The target is the ATP synthase epsilon chain from Myxococcia.

Target sequence: MDTDLATGPLRSGVLRLDVVTPAGVAVRKDVDQVEAPSVDGEFGVLPGHLPLLAALRAGVVRYRSEGKTFVLAVGAGFAEAGGDAMTILTDRCLDAKDVDLAKTRTDLDAASKKLDAFAGAQEGAEFEELSRSVQWFQAQLEAARESGRG

Starting minibinder sequence: MSKREQYKELLEILIRLMEAGAKNSGDDEEFTEKLARLMAILLKNFSEEERKEAIEKVIKIFKENGKDPEIIEELLE

Modelled complex:
């Protein structure tokens, strides 16, 4: 868990990004721009963005800070943006640099086979959890690829 | 998709995230506090009956996982 960030007001042209998970705050940083994977497609957030609440699917969050682009894999969740702040609430977050490519490919293959073999109706808690696992592993591989690792 | 169907999907996601928070053994109050705030906002778009049903569902989830549901109970007014 990161230490506390400075509490002063945001500077002009800067967006405060918080990515918050059940395990703690994964990112708390002043950034120039954020792009997030809404259920209806990708959207970007700039400083001064009008209030927004969007559902996120598992996928890739990108943010730019100090001339560098950072790439995260996130699970399903929400993005709340307004004024000079954006909060992403998600069940999972992993920096693309920390993705274990070999393990993730193995986990995706196993989860995909279980999903393909699912005998019941394509609904219900067990099916949905398996589907979310597949989506999570896919998000990790996508994030790694976008960061130049995969 | 109708506006009502969109709100229902958002609520389902929110409840699932609340469950993820309740099942986490860590002590991250910020995640739950932010979700509760969003829940209050989202529930303004639902009937009183639907609002109470959703809140009681999350309270049950918290109790079943050994978590204090006080912040969720406050949504019942």
């Amino acid at each position: 868990m990161d230490t506390d960030l400075a509490t002063g007001p945001l500077r002009s042209g800067v967006l405060r990004l918080d990515v918050v998970t059940p395990a703690g705050v994964a990112v708390r940083k002043d950034v120039d721009q954020v792009e997030a994977p809404s259920v209806d497609g990708e959207f970007g957030v700039l400083p001064g963005h009008l209030p927004l609440l969007a559902a996120l699917r598992a996928g890739v969050v990108r943010y730019r800070s100090e001339g560098k682009t950072f790439v995260l894999a996130v699970g399903a969740g929400f993005a709340e943006a307004g004024g000079d702040a954006m909060t992403i609430l998600t069940d999972r977050c992993l920096d693309a640099k920390d993705v274990d490519l070999a393990k993730t490919r193995t986990d995706l293959d196993a989860a995909s086979k279980k999903l393909d073999a699912f005998a019941g109706a394509q609904e219900g808690a067990e099916f949905e959890e398996l589907s979310r696992s597949v989506q999570w592993f896919q998000a990790q591989l996508e994030a790694a690829r976008e960061s130049g690792r995969g | 998709m109708s506006k009502r169907e969109q709100y229902k999907e958002l609520l389902e996601i929110l409840i699932r995230l609340m469950e993820a928070g309740a099942k986490n053994s860590g002590d991250d109050e910020e995640f739950t506090e932010k979700l509760a705030r969003l829940m209050a906002i989202l529930l303004k778009n639902f009937s009183e009956e639907e609002r109470k049903e959703a809140i009681e569902k999350v309270i049950k989830i918290f109790k079943e996982n050994g978590k204090d549901p006080e912040i969720i109970e406050e949504l019942l007014e």

All structures and effects on binding described here are computed predictions, not measurements.

## Design 1

Binder E30 forms a salt bridge with target R28, while binder L38 rests against target L53, F78 and L89. What does E30K + L38M do in the second helix?

Prediction: Binding is expected to be much weaker, so the start remains the working design. K30 puts a positive charge beside target R28, and M38 adds target E80 to its contacts. Turning attraction into repulsion probably hurts, though neither swap is tested alone.

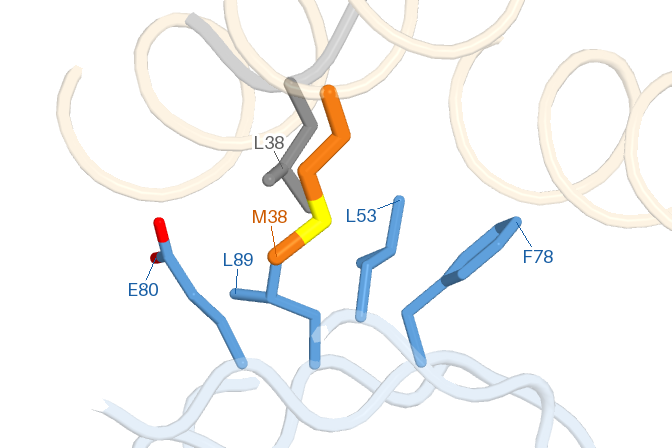
L38M, with the old side chain gray, the new one orange, and target L53, F78, E80 and L89 blue. Throughout, dashed lines are the polar contacts of just the one model drawn; some don't hold up in repeat predictions, and the text doesn't count them.

## Design 2

Binder F31 covers target V20, T21, P22, L89 and T90, and binder L35 also touches that leucine. How does F31W + L35Y fare?

Prediction: The calculation disfavors it. Both larger side chains reach only the same partners, while binder D28 loses a hydrogen bond. The added bulk may disturb the fit.

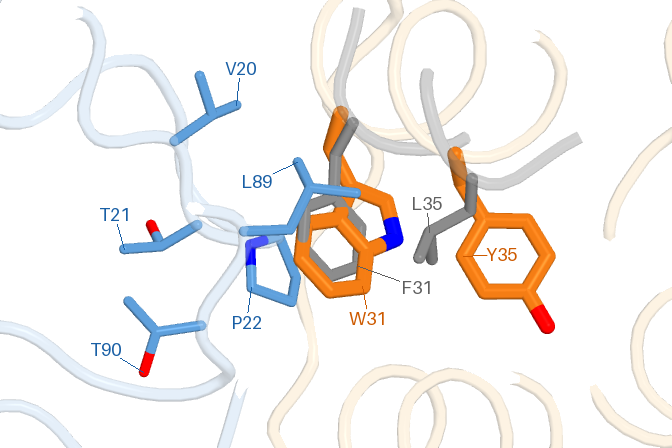
F31W + L35Y beside target V20, P22, L89 and T90.

## Design 3

In the binder's first helix, A20 grazes target P22 and D91; in its loop, D28 hydrogen-bonds to the backbone of target G24. What follows from A20M + D28V?

Prediction: The pair is predicted to impair binding. M20 meets target D91 and V28 meets target P22, but valine's side chain cannot hydrogen-bond, a loss that may outweigh the new packing.

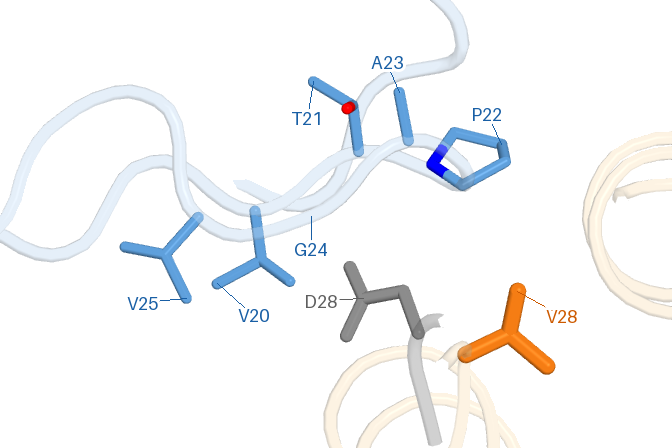
D28V beside target V20 through V25.

## Design 4

Binder L17, in the first helix, lies against target G77, F78, T90 and D91, and binder D28 bonds to target G24. What about L17A + D28N?

Prediction: This is expected to be a far weaker binder. N28 finds a hydrogen bond to the backbone of target T21, but A17 has no lasting contact. Losing leucine's broad nonpolar surface is the likelier cause.

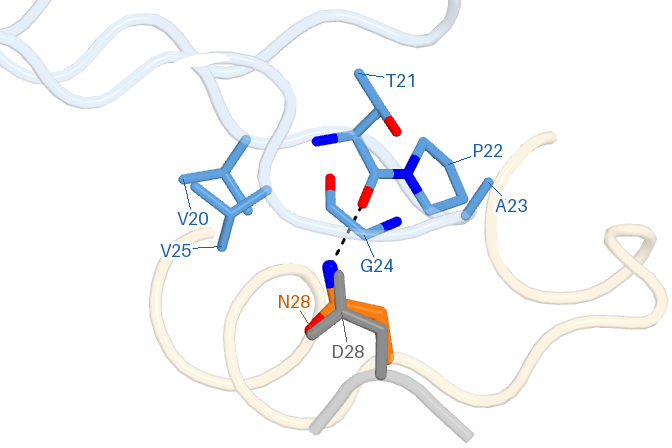
D28N beside target T21, P22 and G24.

## Design 5

Binder R16 pairs with target E128 but sits against the similarly charged target R132. Binder D28 still reaches target G24. What happens with R16Y + D28S?

Prediction: The design is predicted to bind more tightly and becomes the working design. Y16 hydrogen-bonds to target D91 and lies against target R132. S28 and binder N24 both bond to the backbone of target P22. Less repulsion and a better anchored loop may each contribute.

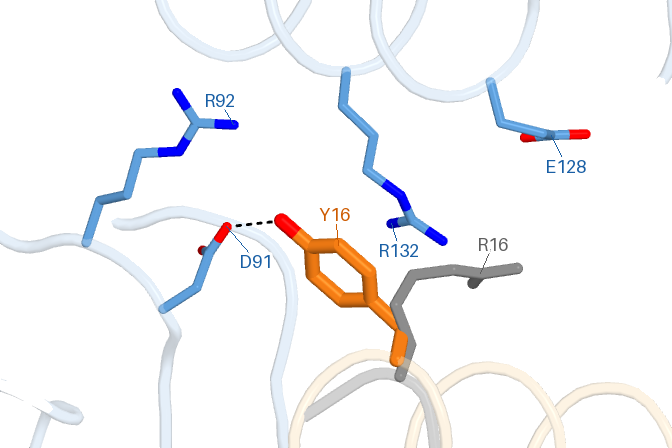
R16Y among target D91, R92, E128 and R132.

## Design 6

Binder L17 spans target G77, F78, T90 and D91, while binder F31 covers the patch around target V20 and L89. How does L17V + F31Y compare?

Prediction: It is predicted to bind more weakly. V17 only brushes target A76 and G77, and Y31 loses target L89. Valine is nonpolar, but seems too short to replace leucine here.

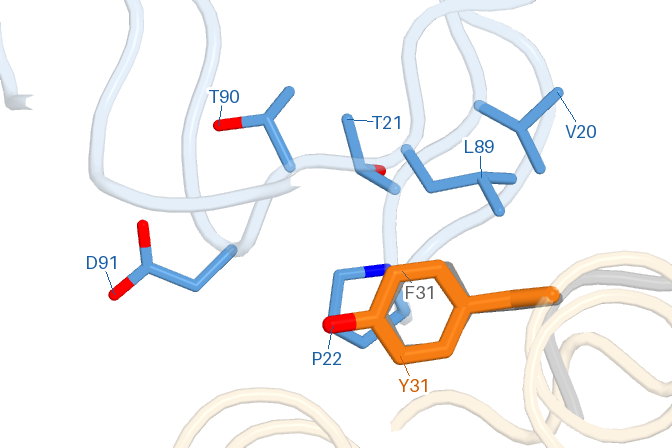
F31Y near target V20, P22, L89 and T90.

## Design 7

Binder Y16 engages target D91 and R132, and binder K34 lies across target V20, T87 and L89. What is the effect of Y16E + K34V?

Prediction: The calculation strongly disfavors it. E16 finds no stable partner, and V34 no longer reaches target V20. Glutamate might be repelled by target D91, while lysine's long carbon chain probably supplies packing that valine cannot.

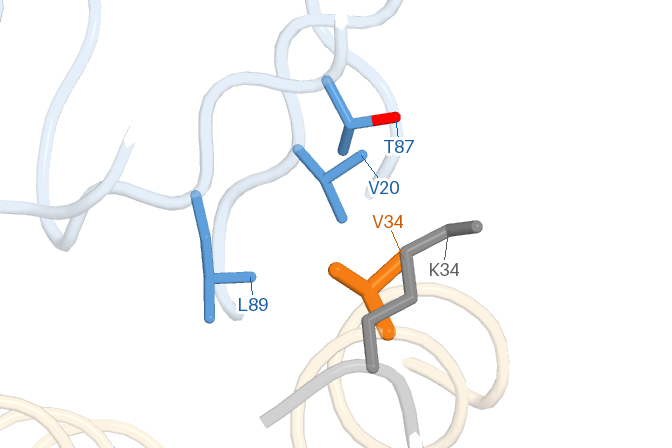
K34V beside target V20, T87 and L89.

## Design 8

Binder Y16 bonds to target D91, and binder L38 contacts target L53, F78 and L89. Where does Y16R + L38F lead?

Prediction: These swaps are predicted to be damaging. R16 gives up the hydrogen bond and again faces target R132, while F38 extends to target E80. This fits a preference for tyrosine at 16, although phenylalanine may share the blame.

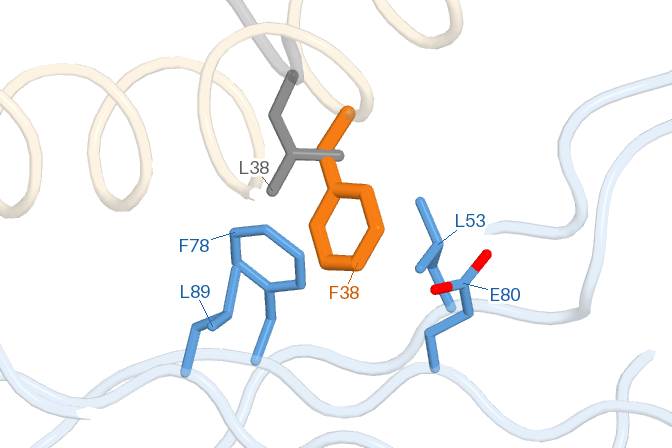
L38F against target L53, F78, E80 and L89.

## Design 9

Binder G21, in the first helix, and D27, in the loop, both skim target P22. What does G21I + D27V bring?

Prediction: Much weaker binding is expected. V27 settles against target P22, but I21 holds no contact, and binder N24 and S28 lose their original hydrogen bonds to that proline, leaving a backbone-to-backbone bond from S28. The branched side chains may reshape the loop.

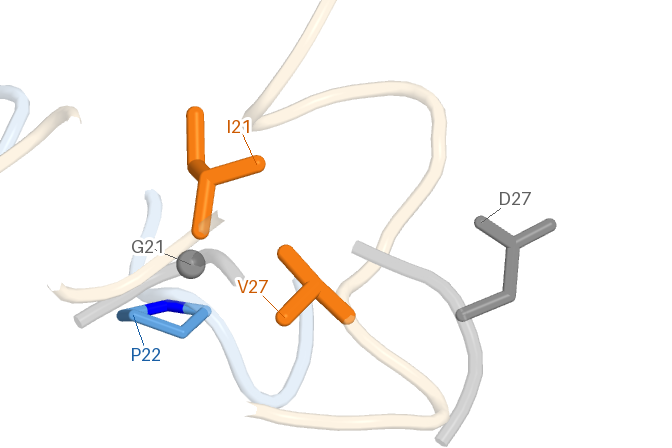
G21I + D27V around target P22.

## Design 10

Along the first helix, binder L10 touches target A55 and F78, and binder I13 touches target G77 and F78. How does L10Y + I13E do?

Prediction: The swaps are predicted to be tolerated, with no clear gain, and are not kept. Y10 retains both partners. E13 loses target G77 but forms a salt bridge with target R132, possibly an even trade.

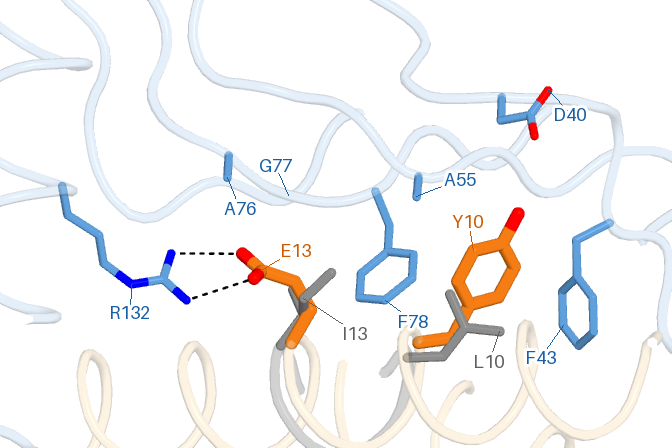
L10Y + I13E near target A55, G77, F78 and R132.

## Design 11

Binder L17 and L38 both lean on target F78, with the former also reaching target D91 and the latter target L53. What comes of L17R + L38D?

Prediction: The pair is predicted to impair binding severely. R17 forms a salt bridge with target D91, but binder Y16 loses its contacts, D38 sits near the negative target E80, and the binder shifts position. Charges seem poorly suited to this largely nonpolar patch.

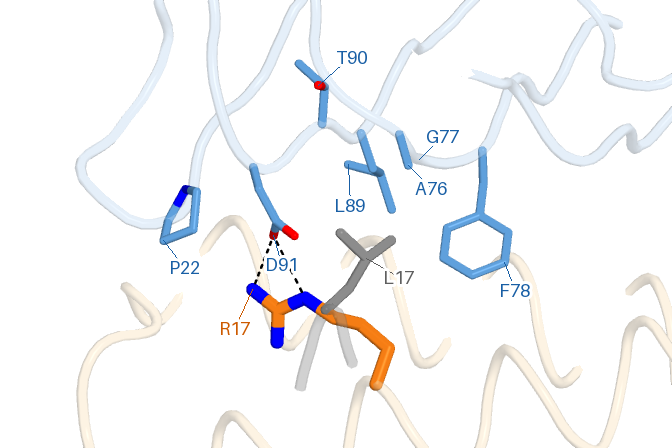
L17R near target G77, F78, T90 and D91.

## Design 12

Binder L10 and I13 share target F78 and touch target A55 and G77, respectively. What about L10E + I13L?

Prediction: The calculation favors this pair, and both swaps join the working design. E10 keeps only target F78, while L13 covers target A76, G77 and F78. Leucine's shape may fit better, though its effect cannot be separated from glutamate's.

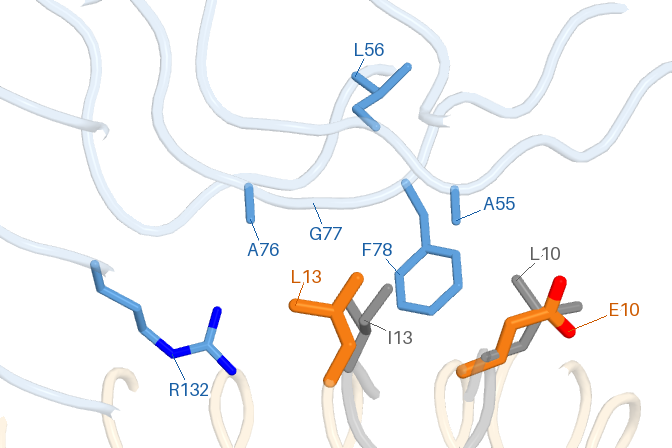
L10E + I13L beside target A55, A76, G77 and F78.

## Design 13

Neither binder Q6, early in the first helix, nor G26, in the loop, consistently touches the target. What does Q6R + G26A do?

Prediction: Binding is expected to stay about the same, and the working design stands. R6 gains a salt bridge with target D40, and A26 grazes target P22. Binder N24 loses its hydrogen bond, perhaps offsetting the gain.

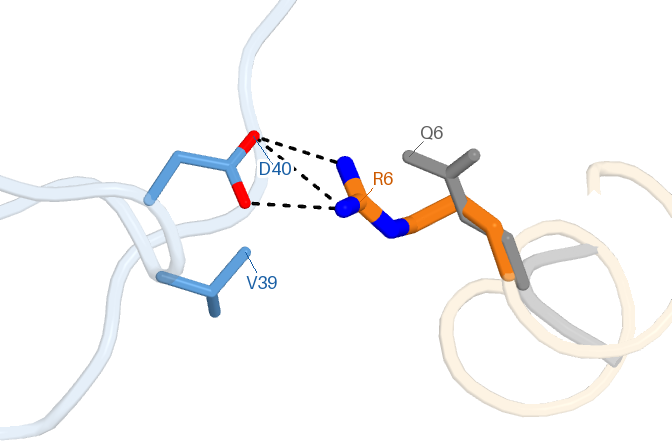
Q6R beside target V39 and D40.

## Design 14

Binder N24 bonds to the backbone of target P22, while binder G26 has no regular partner. How does the loop respond to N24S + G26A?

Prediction: The swaps are predicted to be neutral and are left behind. S24 preserves the bond and A26 meets target A23, but binder S28 loses its own bond. Small side chains appear acceptable at both positions.

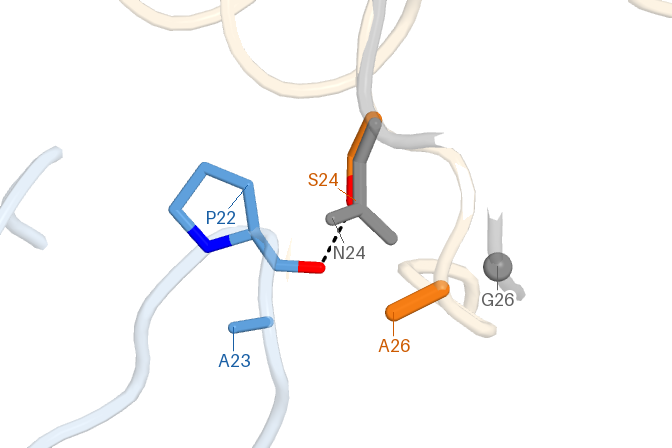
N24S + G26A next to target P22 and A23.

## Design 15

Binder L14 rests on target F78, and binder G26 lacks a firm contact. What results from L14M + G26A?

Prediction: The calculation finds little difference, so neither swap is kept. M14 holds target F78, suggesting that methionine can do leucine's job here, and A26 skims target P22 and A23. Both loop hydrogen bonds disappear, so the contacts do not fully explain the tie.

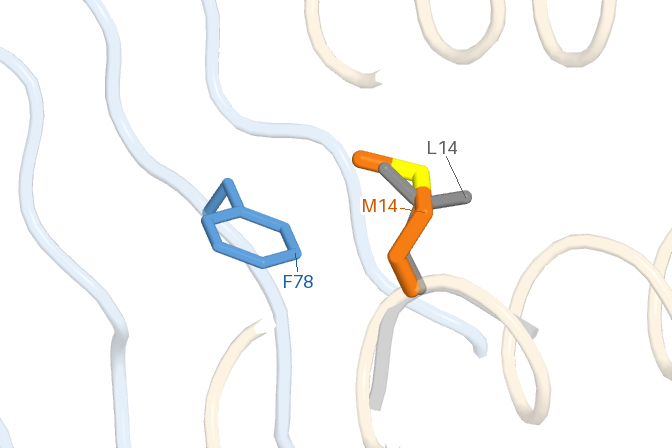
L14M against target F78.

## Design 16

Binder L13 covers target A76, G77 and F78, and binder S28 bonds to target P22. How does L13T + S28W fare?

Prediction: A weaker binder is expected. T13 retains only target F78, and W28 loses the hydrogen bond and scarcely meets the proline. Reduced packing and an oversized loop residue could both matter.

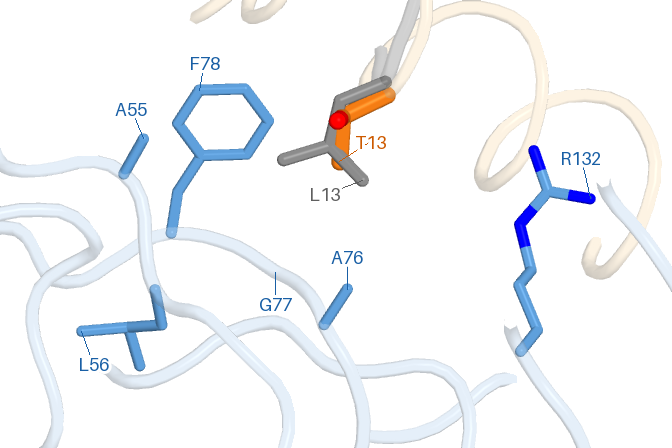
L13T near target A76, G77 and F78.

## Design 17

Binder N24 hydrogen-bonds to target P22, and binder L35 sits against target L89. What happens with N24M + L35Q?

Prediction: The design is disfavored by the calculation. M24 touches target P22 and A23 without the bond, and Q35 hardly reaches target L89. Since other designs lose that bond at little predicted cost, the polar swap at 35 is the likelier problem.

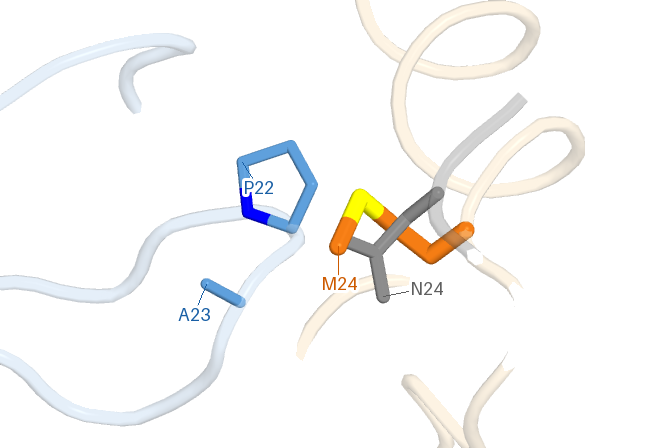
N24M beside target P22 and A23.

## Design 18

Binder L17 contacts target G77, F78, T90 and D91, and binder L38 now contacts target L53 and F78. What is the effect of L17M + L38M?

Prediction: It is predicted to bind more weakly. M17 exchanges target D91 for L89, and M38 exchanges target L53 for E80 and L89. Nonpolar character alone seems insufficient, and leucine's branched shape may matter at one or both sites.

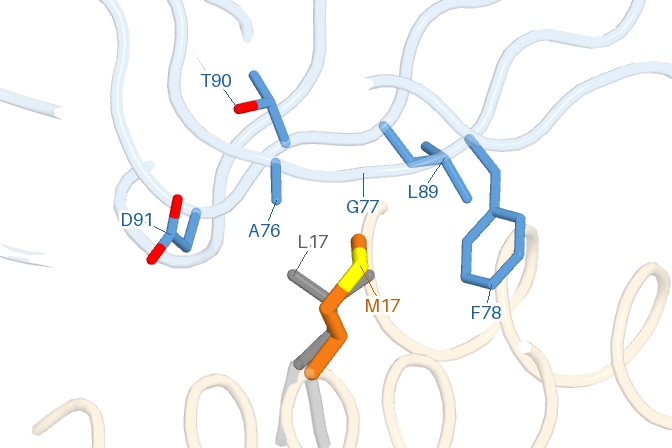
L17M among target G77, F78, L89, T90 and D91.

## What the predictions favor

Design 12 is the best overall. It carries L10E + I13L + R16Y + D28S and is predicted to bind much more tightly than the start.

Final sequence: MSKREQYKEELELLIYLMEAGAKNSGDSEEFTEKLARLMAILLKNFSEEERKEAIEKVIKIFKENGKDPEIIEELLE

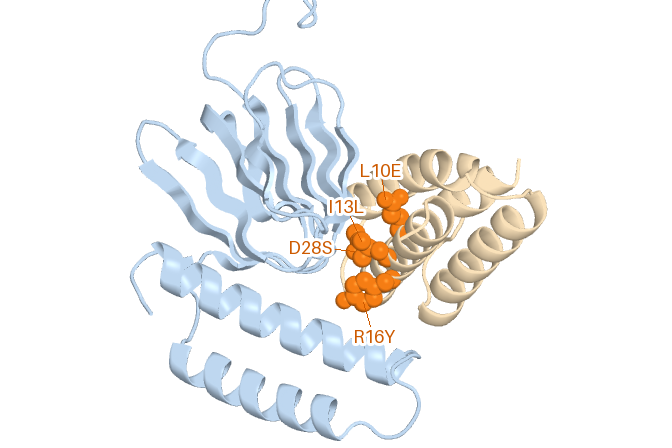
The final complex, with the target pale blue, the binder pale orange and the side chains changed from the start as orange spheres.

The predictions favor close nonpolar packing around target F78 and L89, carried by binder leucines at 13, 17, 35 and 38, phenylalanine at 31 and the long side chain of K34. Around this core, they favor binder Y16 bonding to target D91, binder E30 pairing with target R28, and small polar residues at binder positions 24 and 28 to meet the backbone of target P22. Binder positions 6, 10, 14 and 26 appear more forgiving.

Because the swaps come in pairs, these preferences remain inferences. In the binder, the predictions argue against shortening L17, placing charges at 17 and 38, enlarging F31 and L35 together, reversing the charge of E30, or adding bulky nonpolar side chains in and beside the loop.